Interviewer: The target is a BclA C-terminal domain-containing protein from Bacillaceae.

Target sequence: MHDKEKDCKCRVVPPPPQGPPGKQGPQGPMGPQGPMGIPGIPGSALGFCEIFNISQQITTPMSGDLVMLPDLGPCEGFATTMPTNNEIMIPATGFYQITYSIDVSLGQGDMLVFRVLINGNGLSKSQSVSQSDGAGMNSSRTTVSRTMLQDLNMGDTIEVEVVNATLTGQNGYLFPVLDIIRYT

Starting minibinder: GKEIIKEIEELLYEFAELFSKGEPQAYQRVLRKIQKLLRKYIPEYNIYFNLKEERFYVVNKRGEIKSSVPYEVVLNRLNEEEVREFLKVLQ

Co-folded model of the target and the binder:
């Protein structure tokens, strides 16, 4: 009886390819040699972690606030995470991808500027600007996102900062997410 | 110095008061003040608050928990000795 196919490599672990002969391009010694008989496939990520905010309530921040990210998403290979402090701690020195995505609600003349902080210091290339020209009477809603690649050290903390908040009424942000993927 | 740890202690009391009033933006700003003081003066450690457990944690750079205290102990200075014991690792 097949309770279920318990192949931990549900991605197909092919027997030696029936197709192309020989190896395509060198895959040098890889880390864990999974069942990768197929040349040219990039290695998998070494870990990932996501924090976010599921609340549908708009947060009206002040300049200098951290983006509130109290909810834990998928998180593997990040040994200790307390997402309720709006940050992810880096578990090992290596190369990482950092992504944030945030919905913004802006009235006439409103502006929100976000950036990533590494150990409290701003990462200039991560900055995003959202601004309404103020053409309408109603708030506009849109999404802002930034993705960057970054060398990080063990113990680094990653946060998202509201660099500038020029807001009217109950405008601000919602549905923020911060994702980190470790490649090395 | 002891002045920094005393300042952190007072900010913990402020955090707990604001948390009890359900003012998330305000208590997050207080926690950030604590974390900025630690980053500047005692960078070996950080202090976190777990919203679901309602507990403060002192954590080192490896992510290891070195002490903790429930928010109720901090609220209204219910047990200042326990709060100071929580902070003792920073000394």
């Amino acid at each position: 009886m097949h309770d279920k196919e318990k192949d931990c490599k549900c991605r197909v672990v092919p027997p030696p390819p029936q197709g192309p002969p020989g190896k395509q391009g060198p895959q040098g010694p890889m880390g864990p040699q999974g069942p990768m008989g197929i040349p040219g496939i990039p290695g998998s990520a070494l870990g990932f972690c996501e924090i976010f905010n599921i609340s549908q309530q708009i947060t009206t921040p002040m300049s200098g606030d951290l983006v509130m990210l109290p909810d834990l998403g998928p998180c593997e290979g990040f040994a200790t995470t307390m997402p309720t402090n709006n940050e992810i701690m880096i578990p090992a020195t290596g190369f990482y991808q950092i992504t944030y995505s945030i919905d913004v609600s802006l009235g006439q003349g409103d502006m929100l500027v976000f950036r990533v902080l590494i150990n409290g210091n701003g990462l200039s290339k991560s900055q995003s600007v959202s601004q309404s020209d103020g053409a309408g009477m109603n708030s506009s809603r849109t999404t802002v996102s930034r993705t960057m690649l970054q060398d990080l050290n063990m113990g680094d903390t990653i946060e998202v900062e509201v660099v500038n908040a020029t807001l009217t009424g109950q405008n601000g942000y919602l549905f923020p997410v911060l994702d980190i993927i470790r490649y090395t | 110095g002891k002045e920094i740890i005393k300042e952190i202690e007072e900010l913990l009391y402020e955090f707990a008061e604001l948390f009890s009033k359900g003012e998330p933006q305000a208590y997050q700003r207080v926690l950030r003040k604590i974390q900025k003081l630690l980053r500047k003066y005692i960078p070996e450690y950080n202090i976190y608050f777990n919203l679901k457990e309602e507990r403060f944690y002192v954590v080192n750079k490896r992510g290891e928990i070195k002490s903790s205290v429930p928010y109720e102990v901090v609220l209204n200075r219910l047990n200042e000795e326990e709060v100071r014991e929580f902070l003792k690792v920073l000394q």

Designer: All structures and binding changes here are computed predictions, not measurements.

Interviewer: The first variant has leucine in place of Gln25 and tyrosine in place of Asn46. Gln25 lies against the target's Thr59 and Met68 and hydrogen-bonds to its Thr60 backbone, while Asn46 grazes its Glu87. Do these swaps undermine the starting design?

Designer: No, they are predicted to build on it, making this the parent sequence. The binder shifts, Leu25 keeps only the Met68 contact, and Tyr46 reaches the target's Met89, Thr157 and Gly155 backbone. Both may suit the greasy methionines, but neither can take sole credit.

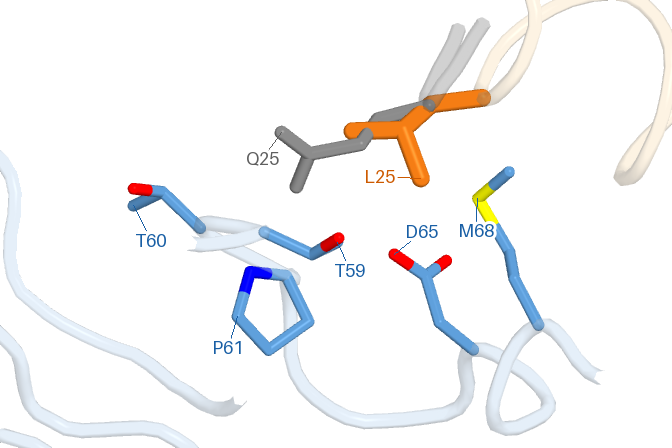
Leucine in place of Gln25 near Thr59, Thr60 and Met68, with the old side chain gray, the new one orange and the target blue. Each close-up shows one of several predicted models, with close polar atoms joined by dashes; the text follows the consensus of the predictions, so the two can differ.

Interviewer: Gln35, on the binder's second helix, brushes the target's Asn85 and Glu87. Tell me plainly whether lysine there helps or harms.

Designer: It helps, in the prediction, and joins the parent sequence. Lys35 forms salt bridges with the target's Glu87 and Glu159, so the gain probably comes from placing a positive charge between two acids.

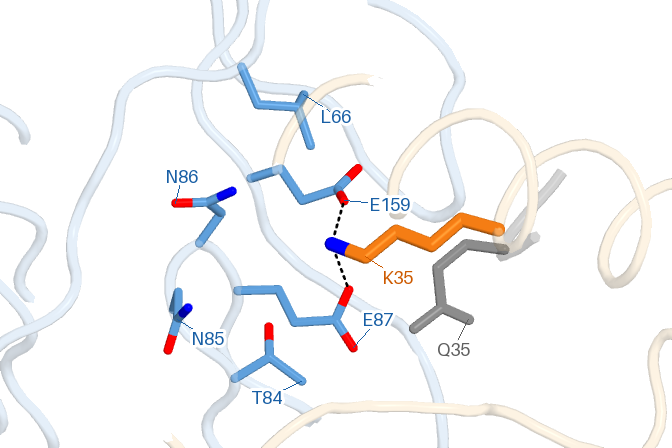
Lysine in place of Gln35, with the target's Asn85, Glu87 and Glu159.

Interviewer: Further along that helix, Arg39 rests on the target's Asn119 and Gly120, hydrogen-bonds to Thr157 and pairs with Glu159. Does phenylalanine improve or worsen binding?

Designer: It greatly worsens predicted binding, leaving no reliable placement for the binder. A nonpolar ring offers neither charge nor hydrogen bonds, which likely matters on this polar patch.

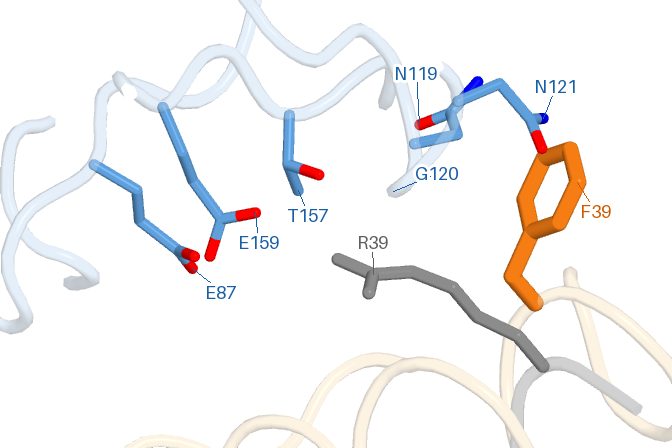
Phenylalanine in place of Arg39, with the target's Asn119, Thr157 and Glu159.

Interviewer: Next come glutamate in place of Tyr46, which meets the target's Met89, Thr157 and Gly155, and histidine in place of Tyr57, which has no steady contact. Is affinity expected to increase?

Designer: No real change is expected, so the parent sequence stays. His57 remains unengaged, and Glu46 sits near the like-charged Glu87 of the target. New contacts from the binder's Phe49 and Leu51 to the target's Thr84 may compensate.

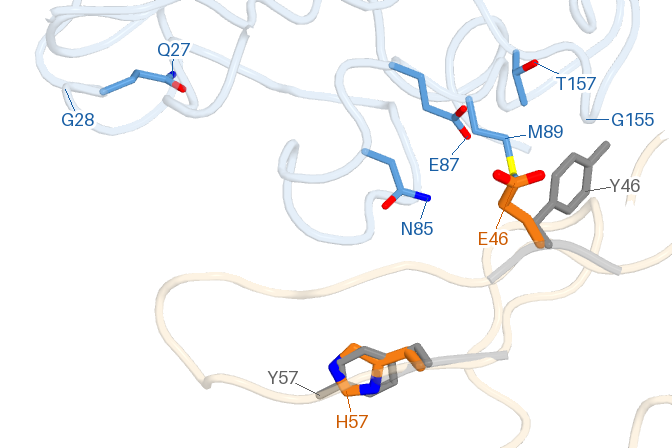
Glutamate in place of Tyr46 and histidine in place of Tyr57, with the target's Glu87, Met89 and Thr157.

Interviewer: Val59, on the binder's second strand, touches the target's Met82. Does leucine there undermine the parent sequence?

Designer: No, it is predicted to keep pace, and isn't adopted. The binder shifts and Leu59 only skims the target's Met89, so the extra bulk seems to add little.

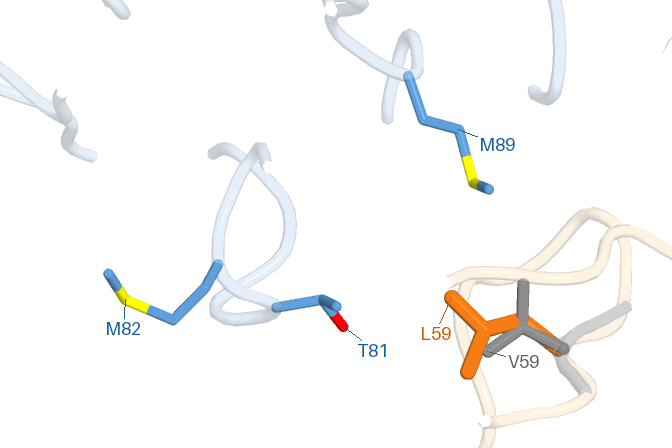
Leucine in place of Val59, with the target's Met82 and Met89.

Interviewer: The binder's Arg32 hydrogen-bonds to the target's Gly64 backbone, leans on Leu66 and forms a salt bridge with Glu161. Does tyrosine there help or harm, together with tryptophan in place of Glu64, a binder loop residue without steady contact?

Designer: Neither, really, by the prediction, so both are left behind. Tyr32 retains only Leu66, and Trp64 finds no lasting partner. The salt bridge appears dispensable here, perhaps because the ring still covers that leucine.

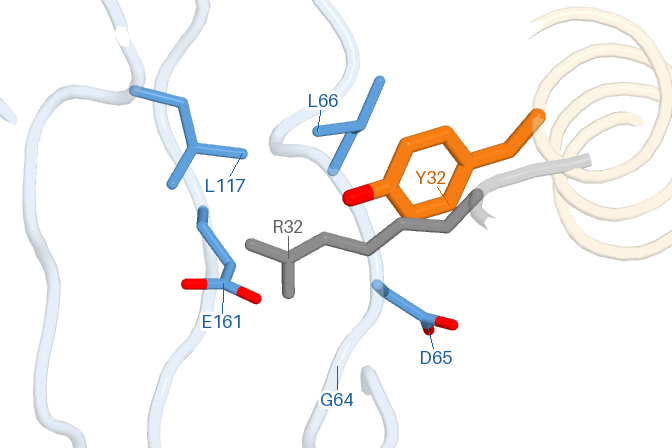
Tyrosine in place of Arg32, with the target's Gly64, Leu66 and Glu161.

Interviewer: What about alanine in place of that same Arg32, plus tryptophan in place of Asn60, which grazes the target's Met89? Better or worse?

Designer: Predicted binding is far worse. The binder moves, and neither new residue holds a contact. Alanine may be too short to reach the target's Leu66, though the bulky tryptophan could also be responsible.

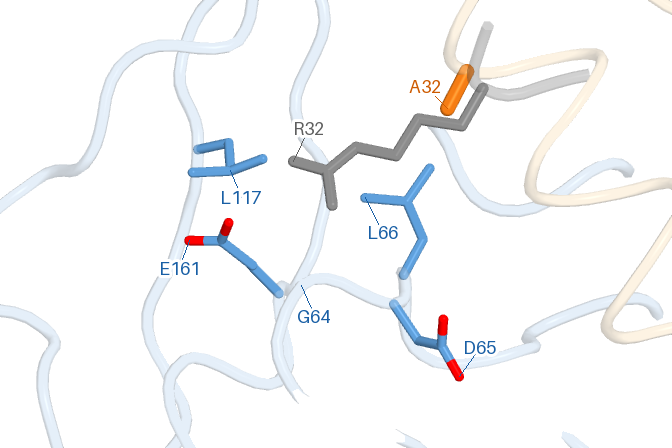
Alanine in place of Arg32, with the target's Gly64, Leu66 and Glu161.

Interviewer: Now glutamine in place of Arg39, the partner of the target's Glu159, and serine in place of Tyr46, which covers its Met89 and Thr157. Is an increase in affinity expected?

Designer: No, a decrease is expected. Gln39 touches only the target's Asn119, and Ser46 hardly reaches Met89. Lost charge pairing and lost bulk could both contribute.

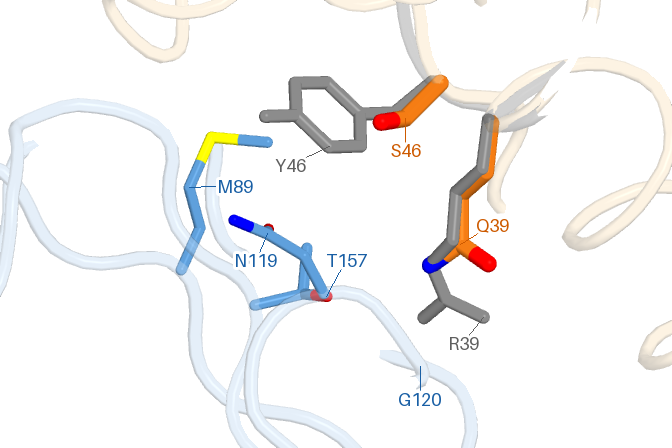
Glutamine in place of Arg39 and serine in place of Tyr46 near the target's Met89, Asn119 and Thr157, with the old binder laid onto the new pose.

Interviewer: In the binder's loops, Leu51 lies against the target's Pro70 and Ile65 brushes its Thr81. Do arginine in place of Leu51 and serine in place of Ile65 undermine the parent sequence?

Designer: Yes, they are predicted to weaken it. Arg51 still meets Pro70, while Ser65 loses touch. Those small differences don't explain much, though both swaps remove hydrophobic side chains.

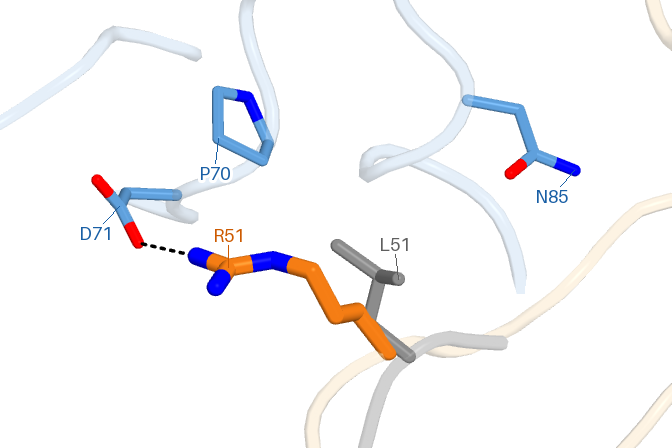
Arginine in place of Leu51, with the target's Pro70 and Asp71.

Interviewer: Take glutamine in place of Arg39 alone, at the site by the target's Asn119, Thr157 and Glu159. Does it help or harm?

Designer: It harms predicted binding severely, and no trustworthy arrangement emerges. Polarity without charge apparently isn't enough. Why the loss is milder alongside Ser46 is unclear.

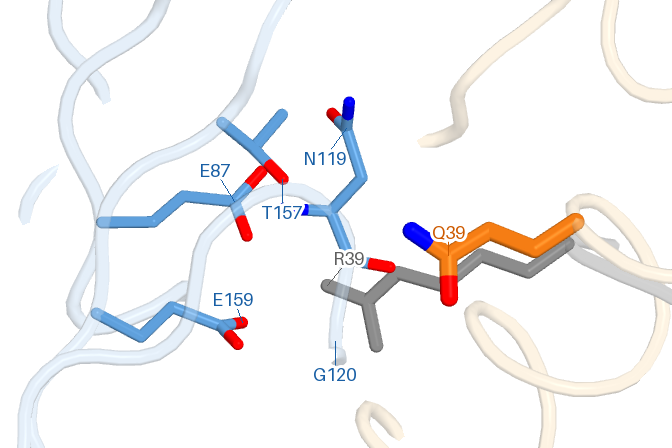
Glutamine in place of Arg39, with the target's Asn119, Thr157 and Glu159.

Interviewer: Tyr48, on the binder's first strand, rests against the target's Met82. Can you tell me whether glutamate improves or worsens binding?

Designer: It worsens it, in the model. Glu48 touches the target's Met82 and Asn85 but brings a negative charge close to Glu87. Repulsion and the missing ring are plausible causes.

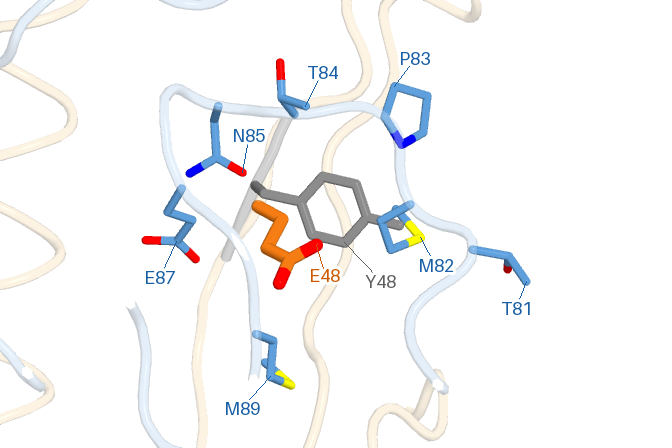
Glutamate in place of Tyr48, with the target's Met82, Asn85 and Glu87.

Interviewer: Consider lysine in place of Arg32, which meets the target's Gly64, Leu66 and Glu161, with leucine in place of Tyr46, which meets its Met89, Thr157 and Gly155. Should affinity rise?

Designer: Yes, an increase is expected, and this becomes the parent sequence. Lys32 keeps the hydrogen bond, the Leu66 contact and the salt bridge. Leu46 stays on Met89 and Thr157, without the bond to Gly155. These contacts don't explain the gain, although the binder's shifted position may fit better.

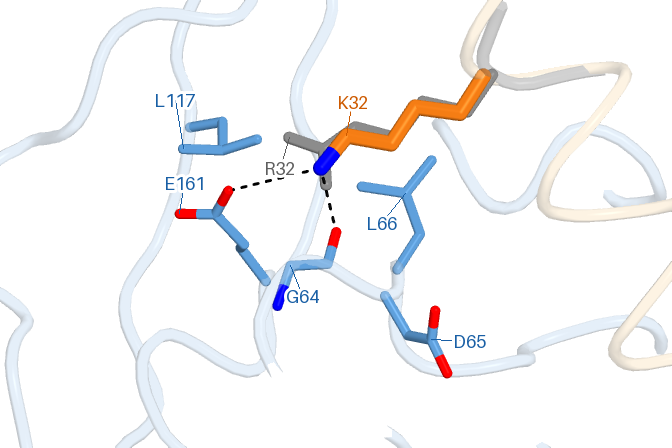
Lysine in place of Arg32, with the target's Gly64, Leu66 and Glu161.

Interviewer: The binder's Leu31 sits against the target's Asn85. Does methionine there undermine what the parent sequence does well?

Designer: No, predicted binding holds level, and leucine stays. Met31 meets the same residue, suggesting that either medium-sized nonpolar side chain serves.

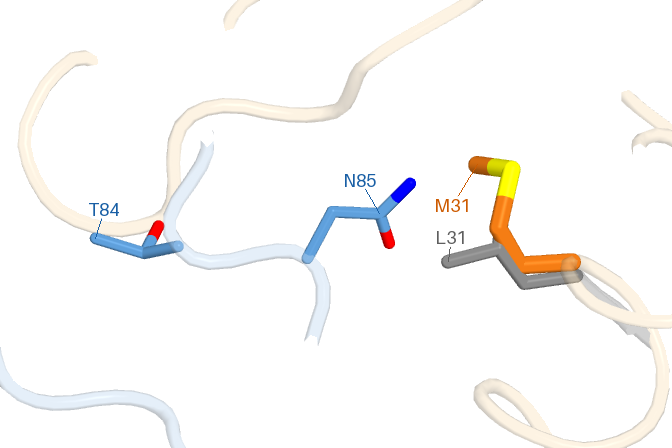
Methionine in place of Leu31, with the target's Thr84 and Asn85.

Interviewer: Arg29 forms a salt bridge with the target's Asp65, as Arg39 does with its Glu159. Do lysine in place of Arg29 and tryptophan in place of Arg39 help or harm?

Designer: They do great harm to predicted binding, and the binder can't be placed with confidence. Tryptophan is the likelier cause, given the other uncharged replacements for Arg39, but Lys29 isn't tested alone.

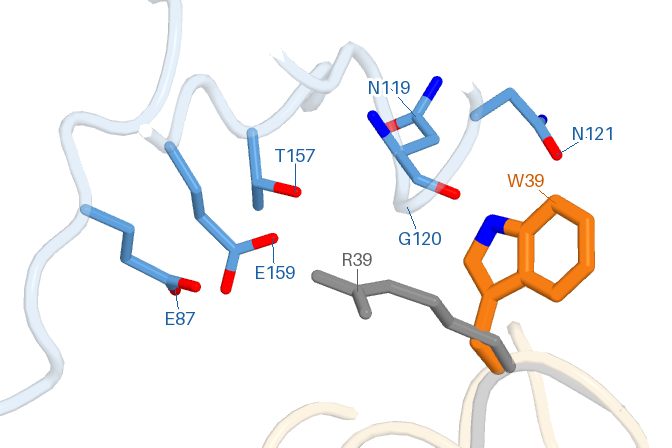
Tryptophan in place of Arg39 near the target's Asn119, Thr157 and Glu159, with the variant laid onto the earlier design's pose.

Interviewer: Lys61, in a binder loop, lies against the target's Gly155. Does aspartate improve or worsen binding?

Designer: The prediction is much worse. Asp61 only skims the target's Met89, Met154 and Gly155. It probably lacks reach, and its negative charge may be unwelcome near an acidic surface.

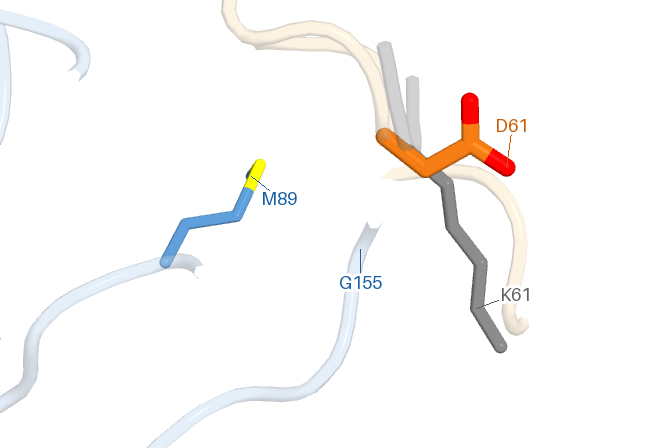
Aspartate in place of Lys61, with the target's Met89 and Gly155.

Interviewer: And is arginine in place of Lys61, at that same Gly155 contact, expected to increase affinity?

Designer: Yes, a gain is expected, and the swap is kept. Arg61 adds hydrogen bonds to the target's Asn119 and Gly155 backbone. Its branched tip can bridge both, which likely outweighs the bond lost between the binder's Arg39 and the target's Thr157.

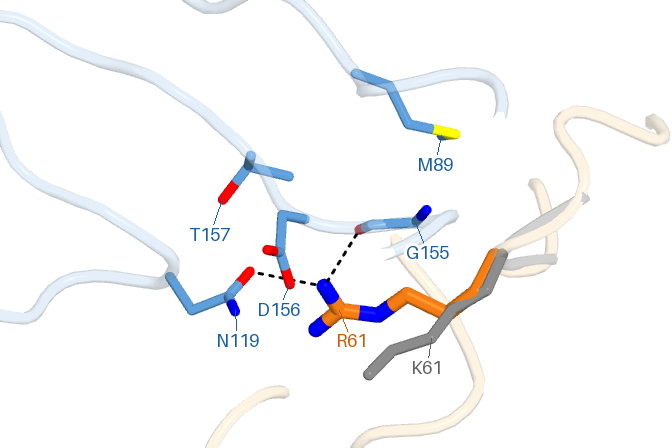
Arginine in place of Lys61 near the target's Asn119 and Gly155, with the old binder laid onto the new pose.

Interviewer: Which design comes out best?

Designer: That last variant, carrying Leu25, Lys32, Lys35, Leu46 and Arg61. Its predicted binding is far better than the starting design's, with a confidently modelled interface.

Final sequence: GKEIIKEIEELLYEFAELFSKGEPLAYQRVLKKIKKLLRKYIPEYLIYFNLKEERFYVVNRRGEIKSSVPYEVVLNRLNEEEVREFLKVLQ

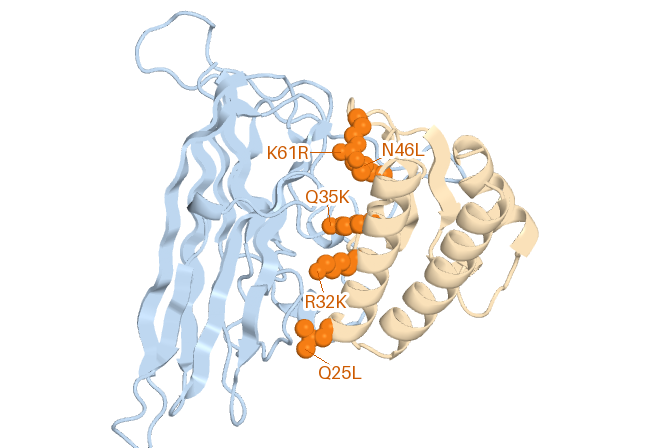
The final complex, with the target pale blue, the binder pale orange and side chains that differ from the start as orange spheres.

Interviewer: So what does this target want from a binder?

Designer: The predictions favor a positively charged helix face. Arg39 pairs with the target's Glu159, Lys35 with Glu87 and Glu159, Arg29 with Asp65, and Lys32 with Glu161, though at binder position 32 reaching the target's Leu66 may matter more than charge. Arg61 adds a long hydrogen-bond donor beside the target's Asn119 and Gly155.

Nonpolar and aromatic groups meet the target's methionines: Leu25 on Met68, Tyr48 on Met82 and, at a more tolerant position, Leu46 on Met89. The backbones of the binder's Ile47, Phe49 and Leu51 hydrogen-bond along the target's Thr84 and Asn85.

The predictions argue against acids at binder positions 48 and 61, and less certainly against alanine at 32 or making 51 and 65 polar together. Above all, they favor keeping Arg39, since every variant that replaces it fares worse.